Student: The target is a DUF6933 domain-containing protein from Opitutae.

Target sequence: MLTLRPTKTLARRLGIELPVTPPLVTNRVADWCAHEFRAQRFKYLIFFNTATLYPFVTSARGVTDEHSLIAQFENAARLNLEGTLAASHYRRWIAPELGAVQWAAIPDRSIIGSMNDLVSMAKVYLERPGDSAITASRLIAEAPMGLLGMNSPDRAFLTLRGPVPGGA

Starting nanobody, numbered sequentially along the chain: QVQLVESGGGLVQPGGRLRLSCAASGFDFSKSALQWYRQSPGTERELVAAIFGRGHRTDYGDSVKGRFTISRDNAKTTVYLEMNSLKPEDTATYYCSAANMDDNYWGRGTQVTVSS

Tutor: All structures and outcomes here are computed predictions, not experimental measurements.

Student: What does D102E do in the nanobody's CDR3?

Tutor: It performs on a par with the parent sequence in silico. Asp102 only grazes the target's Lys123, and the longer Glu does the same, so extra reach brings no firm pairing of charges. We keep Asp.

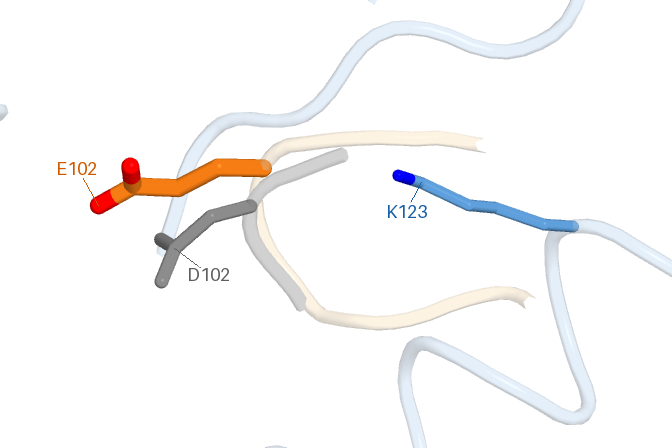
D102E beside the target's Lys123, with the old side chain gray, the new one orange and target residues blue. Each close-up shows one of several predicted models, with close polar atoms joined by dashes; the text follows the consensus of the predictions, so the two can differ.

Student: What about F52Y in CDR2?

Tutor: This candidate underperforms in silico by a wide margin. Phe52 rests against Met121, Val124 and Tyr125 on a target helix, whereas the Tyr version has no reliable predicted pose. The added hydroxyl may be too bulky or too polar for this greasy patch. Phe stays.

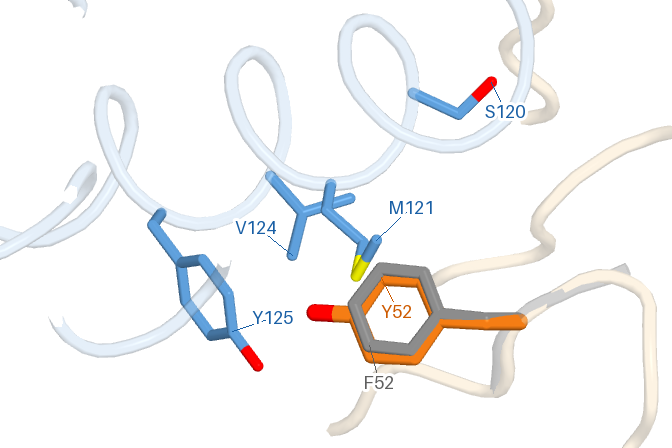
F52Y laid onto the earlier design's pose, with the target's Ser120, Met121, Val124 and Tyr125.

Student: And K31T in CDR1?

Tutor: The computed result is essentially unchanged. Lys31 hydrogen-bonds to the target's Asn116 through its backbone, and Thr does too. Because the main chain makes the bond, the side chain seems to matter little. Lys remains.

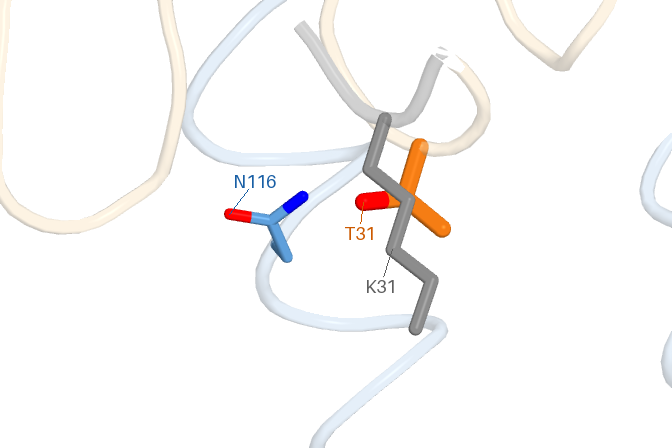
K31T next to the target's Asn116.

Student: How does Q35V fare, also in CDR1?

Tutor: It outperforms the parent sequence in silico. Both Gln and Val lie against the target's Val124, but a small hydrocarbon probably suits that nonpolar partner better than an amide. Elsewhere, the nanobody's Glu44 and Ala99 gain contact with the target's Pro129 and Lys123, respectively, while its Leu47 and Asp59 stop packing against Val124 and Tyr125. Q35V is carried forward.

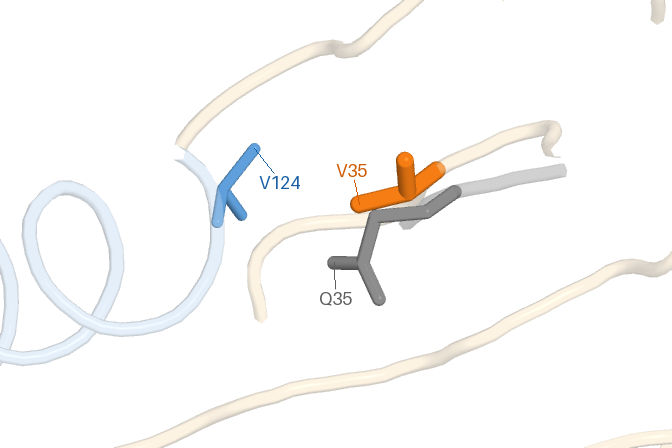
Q35V against the target's Val124.

Student: Suppose A50L and F52Y go into CDR2 together?

Tutor: The pair underperforms heavily in silico and is dropped. In the parent sequence, Ala50 just brushes the target's Val124, and Phe52 covers Met121, Val124 and Tyr125. The candidate yields no dependable pose to compare. F52Y was already damaging alone, so we learn only that Leu50 does not rescue it.

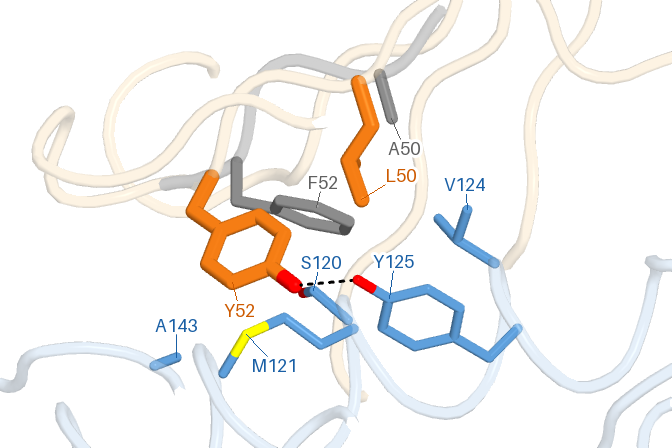
A50L and F52Y with the target's Ser120, Met121, Val124, Tyr125 and Ala143.

Student: What happens with H56Y and R57F, further along that loop?

Tutor: In silico, this candidate outperforms the parent sequence. His56 has no consistent partner, while Tyr56 reaches the target's Met150. Arg57 hydrogen-bonds to the target's Tyr125 and touches Ala143; Phe57 gives up the bond but lies across both Ala143 and Pro144. These target loop residues are nonpolar and plausibly welcome aromatic rings. Both mutations are kept, though their contributions cannot be separated.

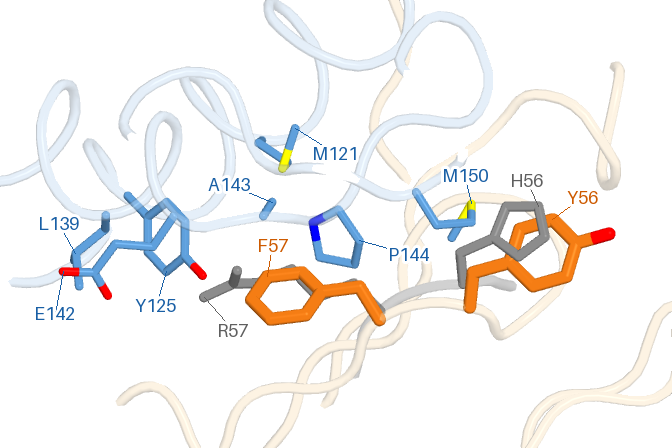
H56Y and R57F among target residues including Tyr125, Ala143, Pro144 and Met150.

Student: What is the effect of Y56S with D59R?

Tutor: Together they underperform in silico. Ser56 only skims the target's Pro144 and Met150, where Tyr sat against Met150. Asp59 hydrogen-bonds to the target's Tyr125, whereas Arg merely leans on it. The nanobody's Glu44, Leu47 and Trp106 also lose their respective contacts with the target's Pro129, Arg128 and Glu127. Either the lost ring or the reversed charge could be responsible, and neither mutation is adopted.

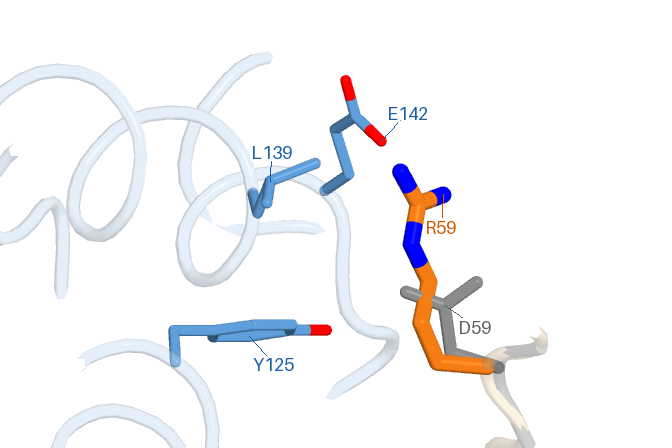
D59R near the target's Tyr125, Leu139 and Glu142.

Student: How about F57I by itself?

Tutor: Ile underperforms Phe in silico. Both touch the target's Ala143 and Pro144, so the contacts alone do not explain the gap. A flat ring may cover proline better than a branched chain does, which would make shape matter as well as hydrophobicity. We keep Phe57.

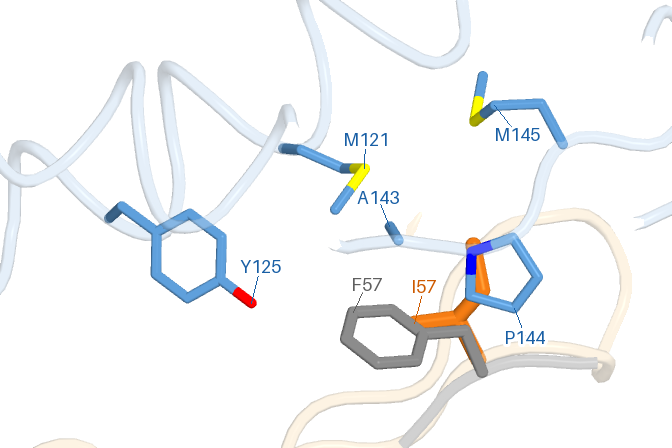
F57I with target residues including Ala143 and Pro144.

Student: Back in CDR3, what do M101Y and D102Y do?

Tutor: They underperform the parent sequence badly in silico. Met101 nestles among the target's His35, on a strand, and Met115, Asn116 and Val119, on a helix, while its backbone hydrogen-bonds to Asn116 and Lys123. Tyr101 keeps that packing and adds a hydrogen bond to His35, but loses the backbone bond to Asn116. Tyr102, like Asp, hardly meets Lys123. A rigid ring at 101 may fit less well than flexible Met, although Tyr102 could share the blame. Both are discarded.

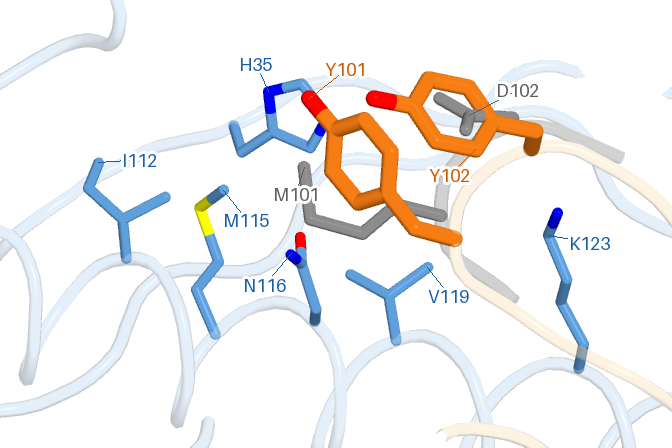
M101Y and D102Y with target residues including His35, Met115, Asn116, Val119 and Lys123.

Student: And N100W combined with M101W?

Tutor: Here the candidate underperforms sharply in silico. Asn100 makes a backbone hydrogen bond to the target's Lys123, which Trp100 trades for packing against Asn116. Trp101 retains the backbone bonds of Met, reaches the target's Ile112 and adds a hydrogen bond to Asn116, but leaves Val119. The nanobody's Trp106 also parts from the target's Glu127. Such bulky rings may distort the loop despite their new contacts, though we cannot single one out. The parent sequence stands.

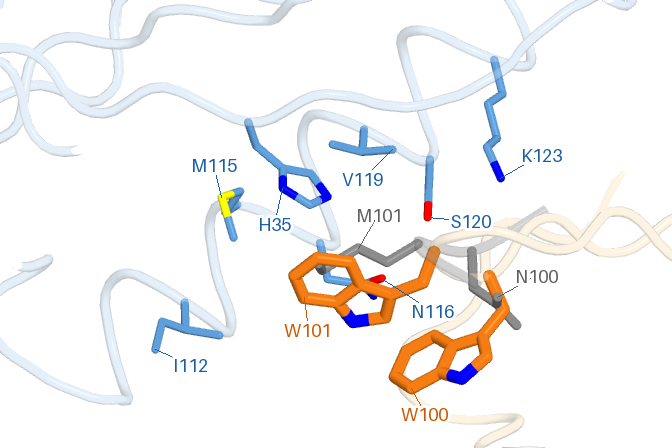
N100W and M101W with target residues including Ile112, Asn116, Val119 and Lys123.

Student: What does F52Q give in CDR2?

Tutor: It underperforms in silico. Gln still touches the target's Met121 but loses Val124 and Tyr125. The nanobody's Arg54 gains a salt bridge to the target's Asp117, while its Ala99 loses a backbone hydrogen bond to Ser120. Taken with the Tyr result, this suggests the patch prefers a wholly nonpolar ring, so Phe52 is retained.

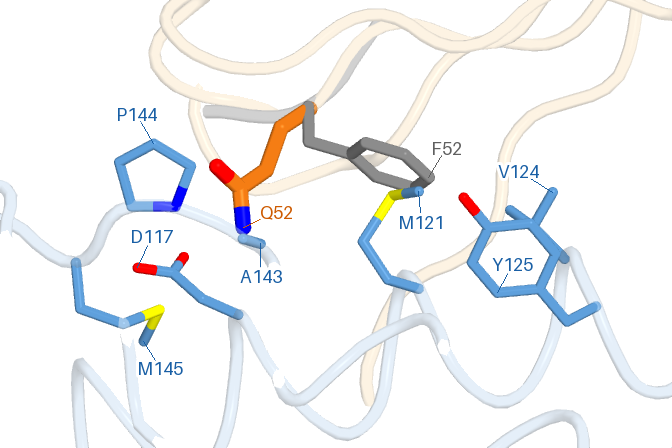
F52Q with target residues including Asp117, Met121, Val124 and Tyr125.

Student: How does A99V in CDR3 compare?

Tutor: Val outperforms Ala in silico. It preserves the backbone hydrogen bond to the target's Ser120 and the contact with Lys123, and now packs against Ser120 as well. The nanobody's Leu47 also returns to the target's Val124. A slightly larger, branched side chain probably fills the space beside the helix better. This candidate becomes the parent sequence.

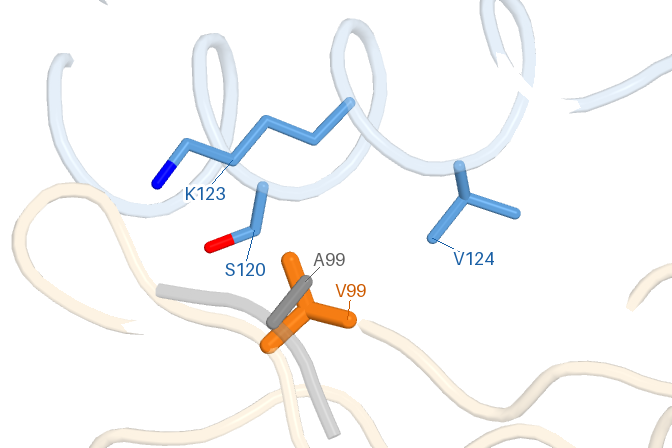
A99V beside the target's Ser120, Lys123 and Val124.

Student: What if that position takes V99T?

Tutor: The two are about level in silico. Thr keeps the contact with the target's Lys123 but loses both the packing and the backbone bond at Ser120, and the nanobody's Leu47 slips off Val124. The contacts do not explain the tie. Since Thr and Val have similar branched shapes, shape may count for more than polarity here. Val stays.

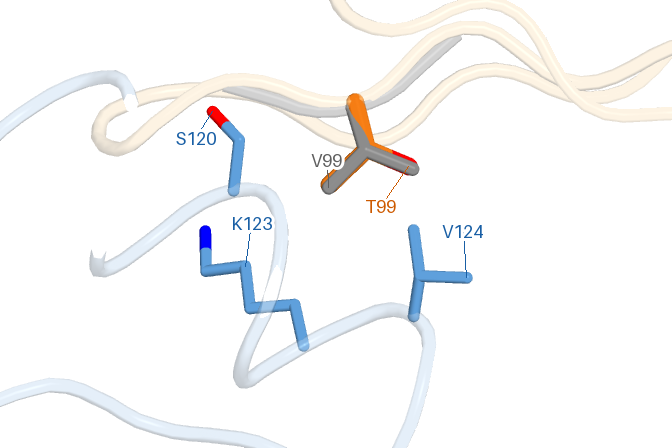
V99T beside the target's Ser120, Lys123 and Val124.

Student: And N104D, later in CDR3?

Tutor: It makes no appreciable difference in silico. Asn104 is only in marginal contact with the target's Lys123 in this parent sequence, and Asp has no lasting partner. As with Glu102, an acid near that lysine does not guarantee a salt bridge. We keep Asn.

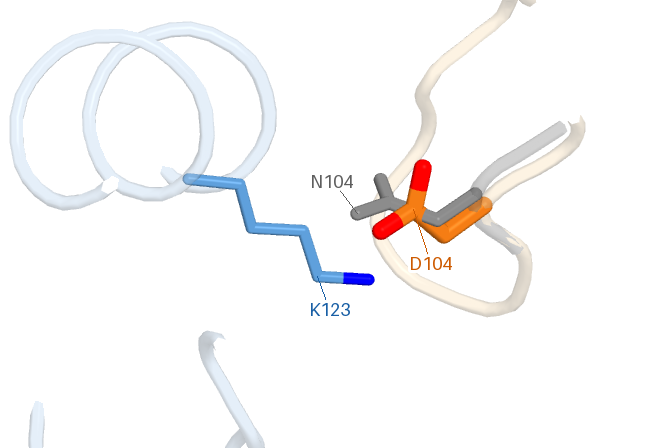
N104D near the target's Lys123.

Student: What comes of Y56F in CDR2?

Tutor: The candidate roughly matches the parent sequence in silico. Phe keeps the contact that Tyr makes with the target's Met150 and also touches Gly146. The hydroxyl therefore looks dispensable, with the ring providing the packing. Tyr56 remains.

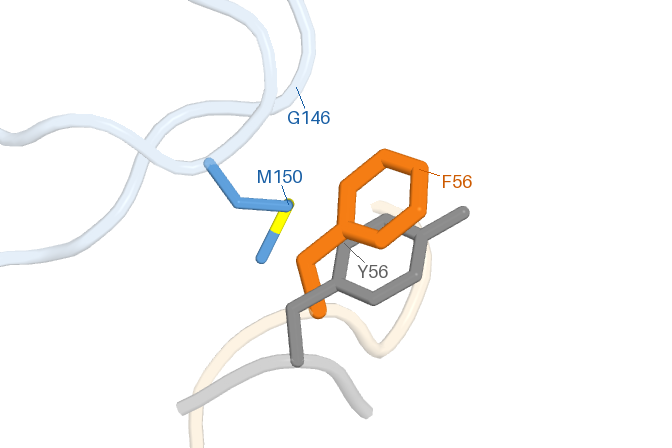
Y56F with the target's Gly146 and Met150.

Student: How do N100T and M101N fare together in CDR3?

Tutor: This pair underperforms in silico and is not kept. Thr100 preserves the backbone bond to the target's Lys123. Asn101 still hydrogen-bonds to Asn116 and Lys123 and touches Val119, but no longer packs against His35, Met115 or Asn116. The nanobody's Lys31 and Val99 also lose their backbone bonds to the target's Asn116 and Ser120. A short, polar residue may underfill the space Met occupies, though Thr100 could contribute.

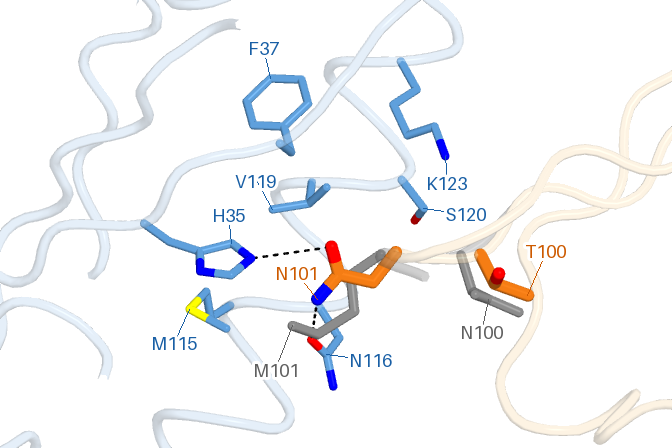
N100T and M101N with target residues including His35, Met115, Asn116, Val119 and Lys123.

Student: Which design comes out best overall?

Tutor: The one carrying Q35V, H56Y, R57F and A99V. It far outperforms the starting nanobody in silico, with a confidently predicted interface.

Final sequence: QVQLVESGGGLVQPGGRLRLSCAASGFDFSKSALVWYRQSPGTERELVAAIFGRGYFTDYGDSVKGRFTISRDNAKTTVYLEMNSLKPEDTATYYCSAVNMDDNYWGRGTQVTVSS

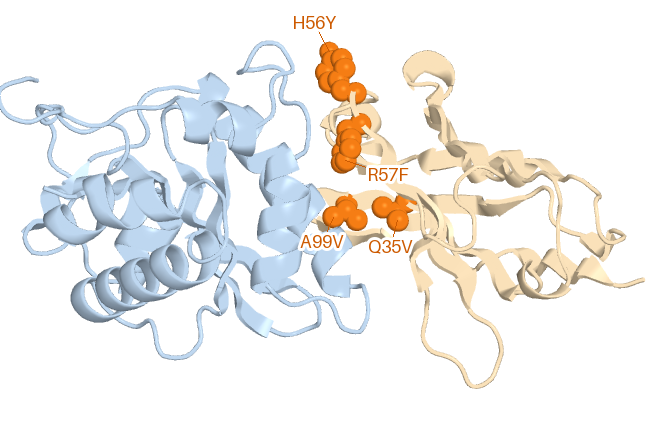
The final complex, with the target pale blue, the nanobody pale orange and the side chains that differ from the start as orange spheres.

Student: So what does this target want from a binder?

Tutor: The predictions favor close nonpolar packing along the target's helical surface and the neighboring loop residues. In CDR2, that means Phe52 against the target's Met121 and Val124, Tyr or Phe at 56 against Met150, and Phe57 over Ala143 and Pro144. They also favor small branched side chains, with Val at the nanobody's position 35 and Val or Thr at 99. Flexible Met101 is worth preserving among the target's His35, Met115, Asn116 and Val119, although it is only ever changed alongside a neighbor.

Polar contacts complete the modelled interface. The backbones of the nanobody's residues 31 and 99 to 101 hydrogen-bond to the target's Asn116, Ser120 and Lys123, and its Asp59 bonds to Tyr125. Its Arg45 and Arg54 form salt bridges with the target's Glu127 and Asp117, respectively.

On the nanobody, the predictions show nothing gained from Thr31, Glu102 or Asp104. They argue against Tyr or Gln at 52, Ile at 57, Ser56 combined with Arg59, Thr100 combined with Asn101, and pairs of bulky aromatics within positions 100 to 102.